Engineer: The target is nucleoid-associated protein A2Y78_01100 from Acidobacteriota: MNVAKLLQQAQQAQTQMQKALGELEVEGSAGGGLVRVRLNGLKDLKGVVIDAKALAGEEATLVEDLVVAAWQEASRLLEERSRELLARMGLPAGMSGLF

The starting binder is a nanobody: QVQLVESGGGLVQAGGSLRLSCAVSGRTSSIFVLGWFRQAPGKEREFVATIVWRNGYTLYADSVKGRFTISRDTAKNMVFLQMNSLKIEDTALYYCAVEEKPKRRGGYYAYGFQYWGQGTQVTVSS

Here is the predicted structure of the unmutated complex.
Amino acid sequence: MNVAKLLQQAQQAQTQMQKALGELEVEGSAGGGLVRVRLNGLKDLKGVVIDAKALAGEEATLVEDLVVAAWQEASRLLEERSRELLARMGLPAGMSGLF
Amino acid sequence: QVQLVESGGGLVQAGGSLRLSCAVSGRTSSIFVLGWFRQAPGKEREFVATIVWRNGYTLYADSVKGRFTISRDTAKNMVFLQMNSLKIEDTALYYCAVEEKPKRRGGYYAYGFQYWGQGTQVTVSS
């Protein structure tokens, strides 16, 4: 067994997985859609949208809490979608949690 | 501990109108938004409209904009959905739902709509 070939194959698989996960995007929301958070499969934060008019006059802590809540929803969706993506690529479902 | 009871559903001809009501009771002090959702047979539940309890700001799904109006009466703890120009595709079980303000206690935020009514059926015939 050639150790260098096995390492190269593992590196190629990891690169393909990272590319696929990086292209996977989800959006979580809170407050009935007043705050939305976008993540990709590598857990990168791609954007945050806050409906400023709907939240005018609210304390900053409420808005902060809504962002965290939206992020938690996005993270849940991402875990689900990453499992589905990795399964279609023939990878173990547990590997989605490694990222 | 929020309770929601929908009413006002029924059978109506296409092009007609219907008004749904949602009575809210229990611990209402933590309410942030109320919404209407609907589920047609064989389909996933979908967003229809929401209203911010405190200031009355509204959001609508594109499919109902201009036809449906959400409103609330904070003195009576009521939320309404006025549905005009009804279409056959509006046929569904309509739910009222509440999202409370996020809580930091316990290190995990509650998110999404936590309290749901039993639903009221709207059937639009040609």

How does it sit?

Analyst: Numbering each chain sequentially, CDR3 lies along the target helix bearing Leu62, Asp65 and Gln72, and reaches the target's Gly31–Gly32 loop. CDR1 meets a hydrophobic patch around target Leu34, Leu62 and Leu66, while CDR2 touches the target's Asp51–Glu58 loop. All structures and outcomes here are computed, not measured in an assay.

Engineer: What is the verdict on F32Y/Y108H?

Analyst: Detrimental, by prediction. Binder Phe32 sits among target leucines, where an added hydroxyl may be unwelcome, while Tyr108 only grazes target Gln72. The mutant has no reliable placement, so the cause is uncertain.

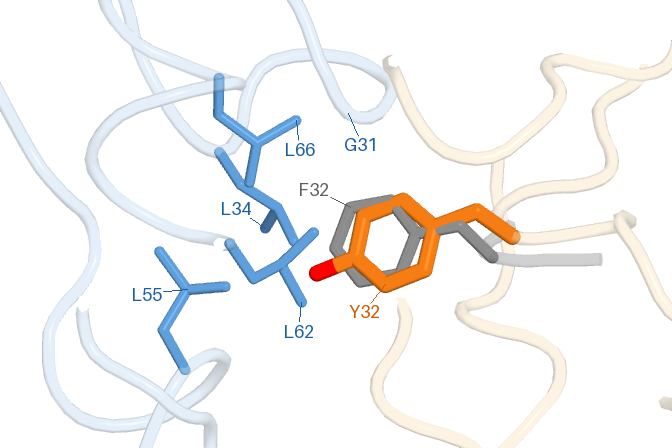
F32Y near target Gly31, Leu34, Leu55, Leu62 and Leu66, with the old side chain gray, the new one orange and target residues blue. The close-ups each come from a single predicted structure, whose polar contacts are dashed; the text counts only contacts that most of the models share.

Engineer: How does P102D/Y108W affect binding?

Analyst: Predicted binding suffers badly. Binder Pro102 rests against target Leu62, Asp65 and Leu66, so aspartate could bring charge repulsion. Without a trustworthy pose, I cannot separate that from the bulkier Trp108.

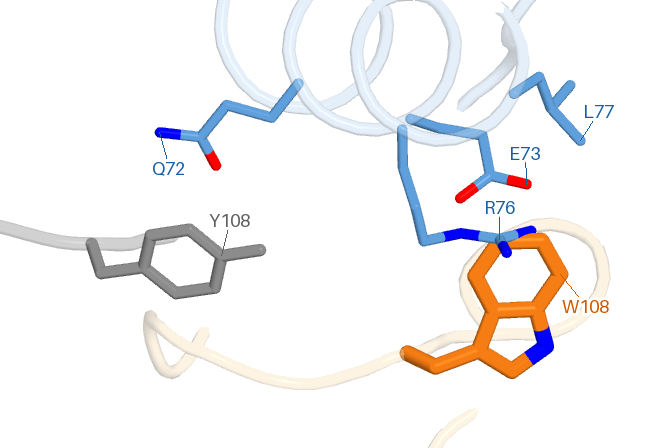
Y108W, laid onto the earlier design's pose, near target Gln72, Glu73, Arg76 and Leu77.

Engineer: True or false: Y57K/R104N binds less tightly than the working design.

Analyst: True, as modelled. Binder Tyr57 hydrogen-bonds to target Asp51 and lies against Lys53 and Ala54; lysine keeps only Ala54. Asn104 forfeits the arginine's salt bridge to target Asp65. Either loss could matter.

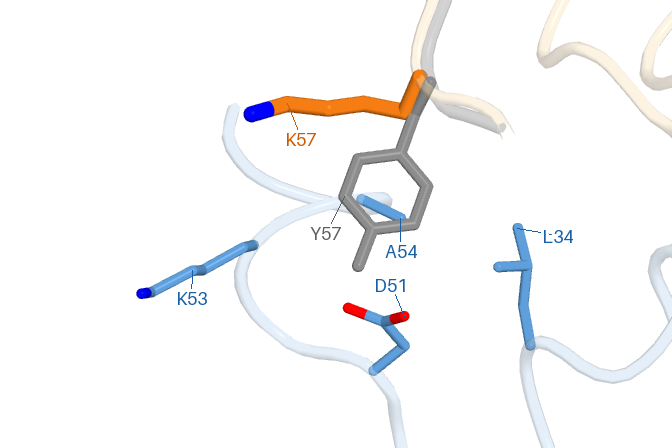
Y57K near target Leu34, Asp51, Lys53 and Ala54.

Engineer: Does L59F/Y111H strengthen the hold?

Analyst: No, it is predicted to weaken. Binder Phe59 loses the leucine's contact with target Leu34, and Val33 leaves target Gly31. His111 keeps target Glu73 and adds Ala69, apparently without compensating.

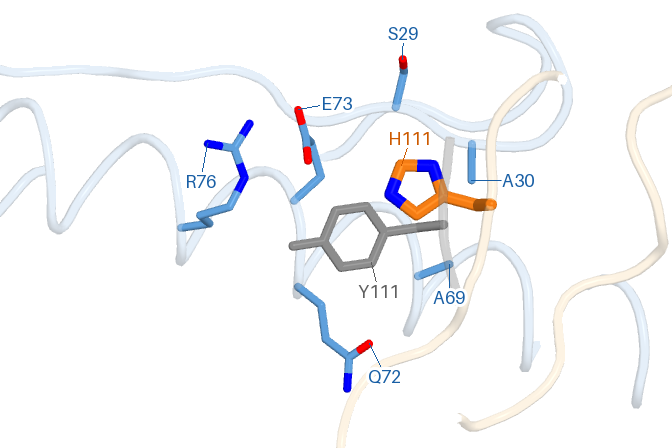
Y111H near target Ala30, Ala69 and Glu73.

Engineer: Your verdict on N55G/Y57F?

Analyst: Computed to be detrimental. The CDR2 mutations remove groups that hydrogen-bond to the target: Asn55's amide to the Ala54 backbone, and Tyr57's hydroxyl to Asp51. That is a plausible cause, though the mutant's position is unresolved.

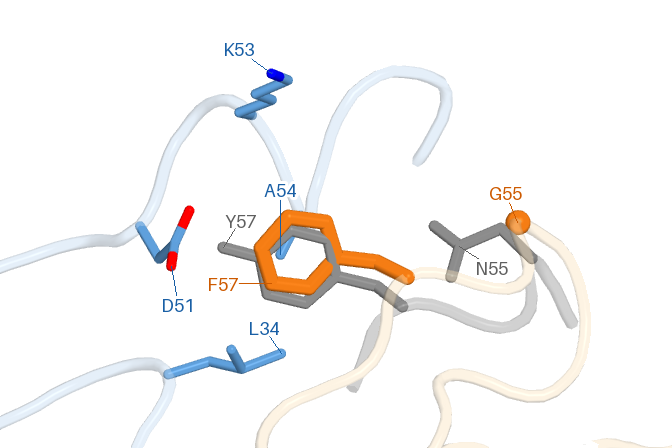
N55G/Y57F near target Asp51, Lys53 and Ala54.

Engineer: What is the effect of L59T/Y111A?

Analyst: Favourable in the prediction, making this the working design. Binder Ala111 nestles against target Ala30 and Ala69, whereas tyrosine leaned on Glu73, so a small residue may allow a closer fit. Thr59 gives up target Leu34, a contact that seems dispensable.

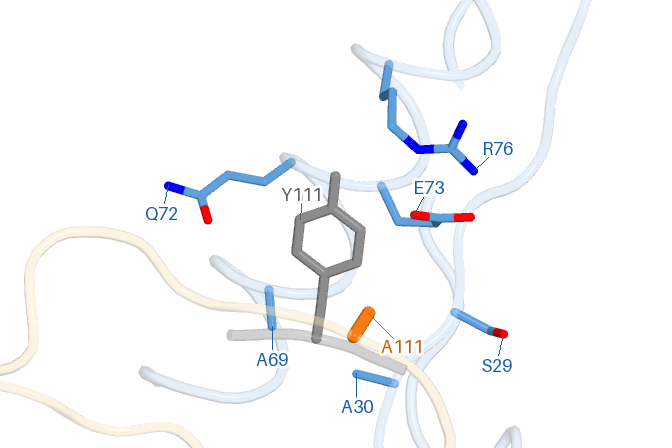
Y111A near target Ala30, Ala69 and Glu73.

Engineer: True or false: F32Y/Y109R loosens binding.

Analyst: True, the model says. Binder Tyr109 hydrogen-bonds to target Asp65 and covers Val68, Ala69 and Gln72, but arginine here only brushes Gln72. Tyr32 loses target Leu55, and binder Lys101 slips off target Leu62.

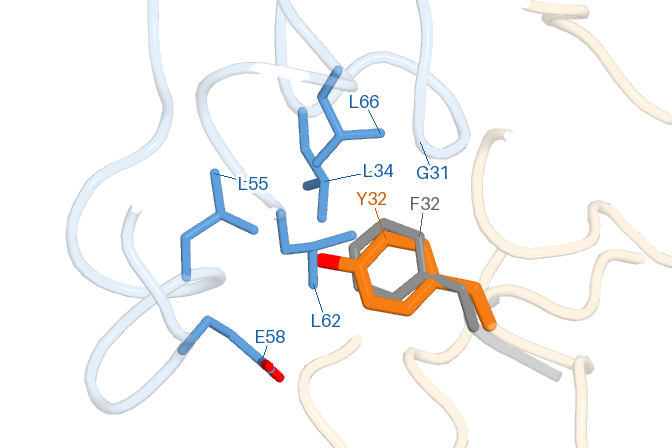
F32Y near target Gly31, Leu34, Leu55, Leu62 and Leu66.

Engineer: Does P102L/F113Y tighten the grip?

Analyst: No, predicted binding is much weaker. Binder Leu102 still meets target Asp65 and Leu66, and Tyr113 still meets target Gly32. Lys101 loses target Leu62, but the contacts hardly explain so large a drop. Proline's rigidity may help shape CDR3.

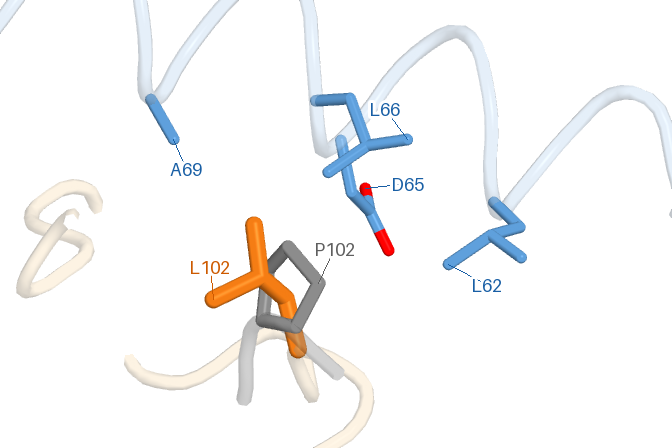
P102L near target Leu62, Asp65, Leu66 and Ala69.

Engineer: The verdict on Y57R/F113R?

Analyst: Strongly detrimental, by prediction, with no dependable pose. Flexible cations replace the rings lying against the target's Asp51–Ala54 stretch and Gly32. Glycine exposes flat backbone, which probably suits a ring better.

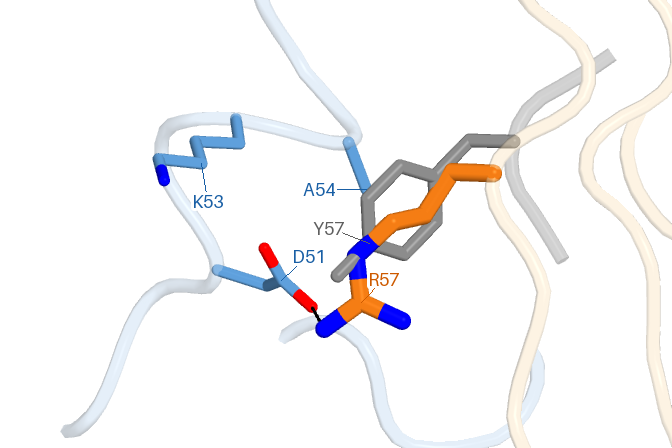
Y57R near target Asp51, Lys53 and Ala54.

Engineer: How would you characterise L34M/A111Y?

Analyst: Unfavourable for modelled binding. The restored binder Tyr111 trades target Ala30 and Ala69 for Glu73. Binder position 34 has no lasting target contact either way, so this supports alanine at 111, although methionine could act indirectly.

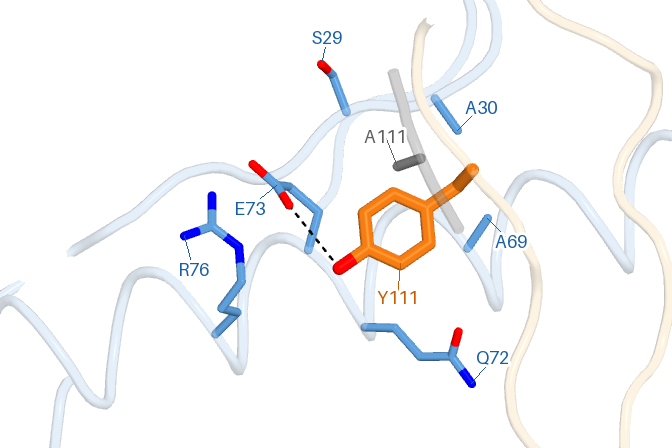
A111Y near target Ala30, Ala69 and Glu73.

Engineer: True or false: E99Y/K101R binds less tightly.

Analyst: False; it is predicted to bind more tightly and becomes the working design. Binder Glu99 hydrogen-bonds to the backbone of target Gly31 and Gly32. Tyrosine keeps the Gly31 bond and adds contact with Ala30 and Leu66. Arg101 retains target Leu62 and forms a salt bridge with Glu58. Both mutations make the binder less negative against an acidic surface, and either may contribute.

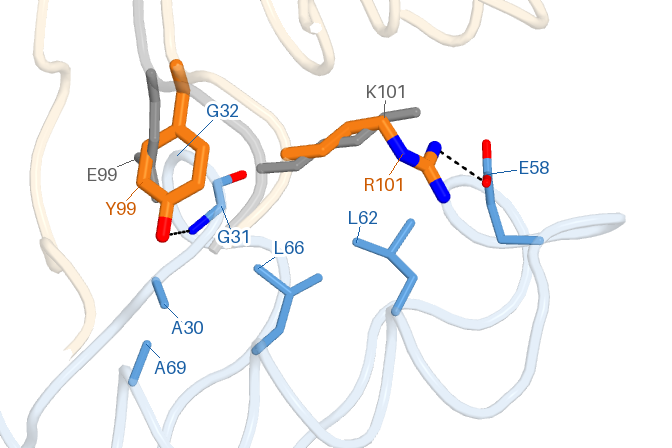
E99Y/K101R near target Ala30, Gly31, Glu58, Leu62 and Leu66.

Engineer: Does F32I/N55S strengthen binding?

Analyst: No, computed binding stays about level, so it is not kept. Of the target leucines, binder Ile32 retains only Leu62, while Ser55 preserves the bond to target Ala54. Binder Val33 picks up target Leu34 and Arg101 bonds to target Thr61, perhaps offsetting the losses.

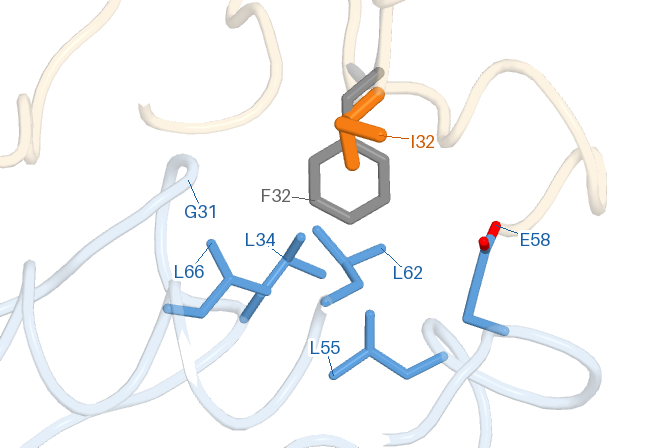
F32I near target Leu34, Leu55, Leu62 and Leu66.

Engineer: And the verdict on G107L/Y109A?

Analyst: Detrimental, as predicted. Binder positions 107 and 109 both lose their backbone hydrogen bonds to target Gln72. Alanine scarcely reaches target Asp65 and Ala69, and leucine may disfavour a bend that glycine permits.

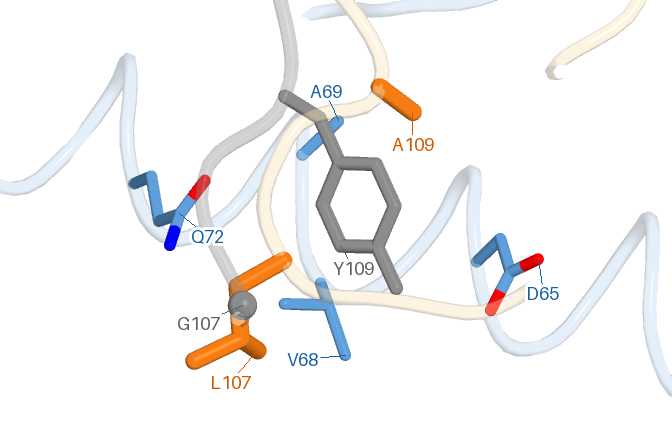
G107L/Y109A near target Asp65, Val68, Ala69 and Gln72.

Engineer: What does F32L/Y109R do to binding?

Analyst: Predicted binding improves, and this becomes the working design. Binder Arg109 lies along target Val68 and Ala69, keeps the backbone bond to Gln72, and replaces tyrosine's hydrogen bond to Asp65 with a salt bridge. Leu32 retains target Leu34, Leu62 and Leu66, losing Leu55. Y109R fared worse alongside F32Y, before E99Y/K101R, so its value probably depends on its surroundings.

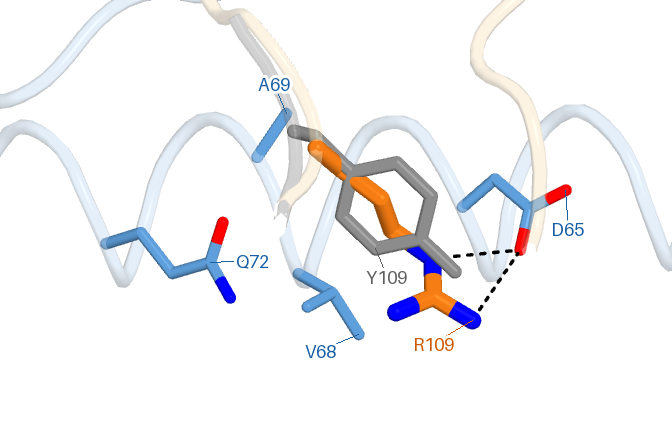
Y109R near target Asp65, Val68, Ala69 and Gln72.

Engineer: True or false: V33L/V52G weakens the hold.

Analyst: True, in the prediction. Binder Gly52 loses valine's contact with target Ala54. Leu33 keeps target Leu34 and adds Gly31, but binder Phe113 comes off target Gly31 and Gly32, possibly displaced by the larger residue.

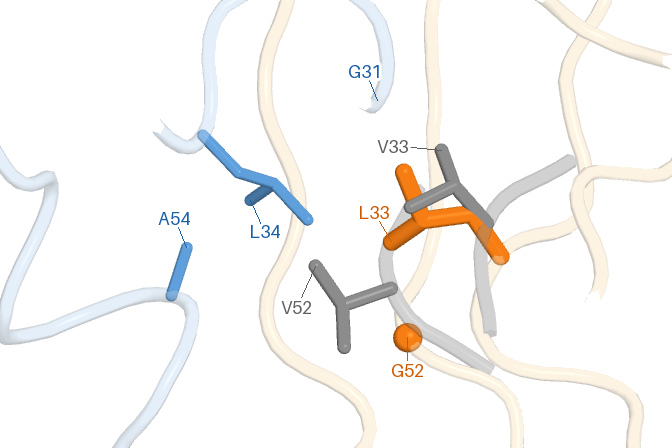
V33L/V52G near target Gly31, Leu34 and Ala54.

Engineer: Does Y57H/Y99F bind more strongly?

Analyst: No, modelled binding is roughly unchanged, and the working design stays. Binder His57 still touches target Lys53 and Ala54, and Phe99 still touches target Gly31 and Leu66. At this stage the rings seem to matter more than their hydroxyls.

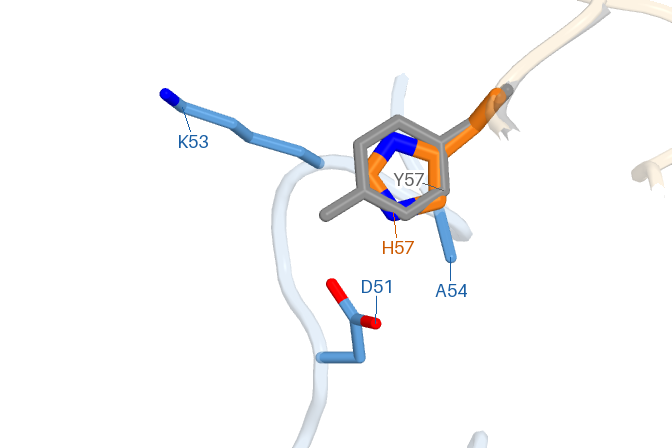
Y57H near target Asp51, Lys53 and Ala54.

Engineer: What is the verdict on R54K/P102T?

Analyst: Detrimental, by prediction. Binder Lys54 keeps the charge yet loses the salt bridge to target Glu58, perhaps because it is shorter. Thr102 leaves target Asp65 and Leu66, and the backbone bonds from binder Gly107 and Arg109 to target Gln72 vanish, suggesting that CDR3 shifts.

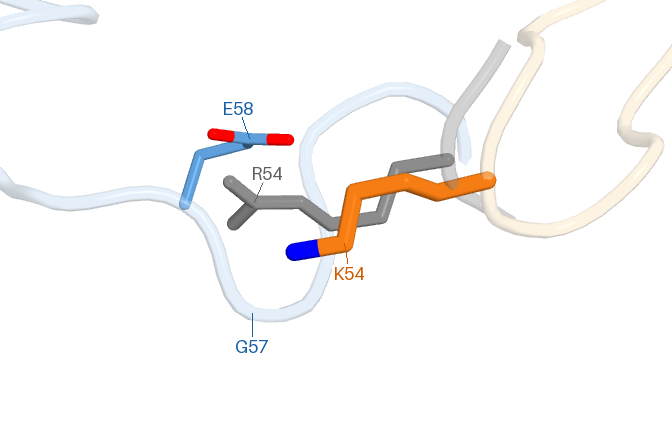
R54K near target Gly57 and Glu58.

Engineer: Which design comes out best?

Analyst: The one carrying F32L/L59T/E99Y/K101R/Y109R/Y111A. Its predicted binding is far better than the start's, with moderate confidence in the interface.

Its sequence is: QVQLVESGGGLVQAGGSLRLSCAVSGRTSSILVLGWFRQAPGKEREFVATIVWRNGYTTYADSVKGRFTISRDTAKNMVFLQMNSLKIEDTALYYCAVYERPKRRGGYRAAGFQYWGQGTQVTVSS

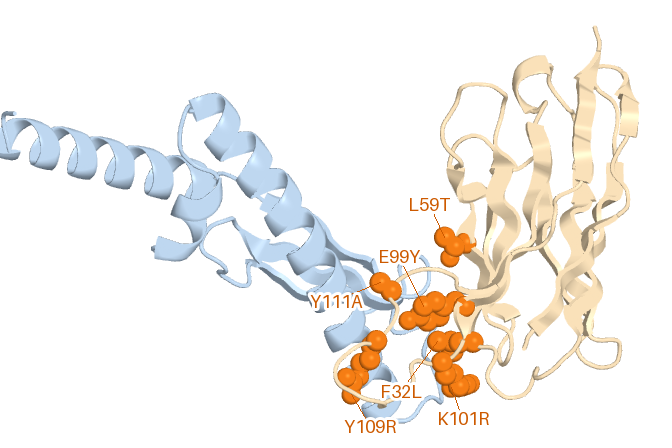
The final complex, with the target pale blue, the binder pale orange and side chains that differ from the start as orange spheres.

Engineer: What does this target want from a binder?

Analyst: The predictions favour arginines facing its acidic residues: binder Arg54 and Arg101 at target Glu58, Arg104 at Glu64 and Asp65, and, in a suitable setting, Arg109 at Asp65. They favour a nonpolar residue such as binder Leu32 among the target's leucines, rings at binder 99 and 113 over the target's glycine loop, and another at 57 against target Lys53 and Ala54. Small Ala111 suits the space by target Ala30, while binder Pro102 and Gly107 appear to preserve the CDR3 shape that meets target Gln72.

Because mutations come in pairs, individual blame is tentative. Still, the predictions argue against tyrosine at binder 32, bulk at 111, cations at 57 or 113, replacing Pro102, and trimming 52, 55 or 109 to glycine or alanine.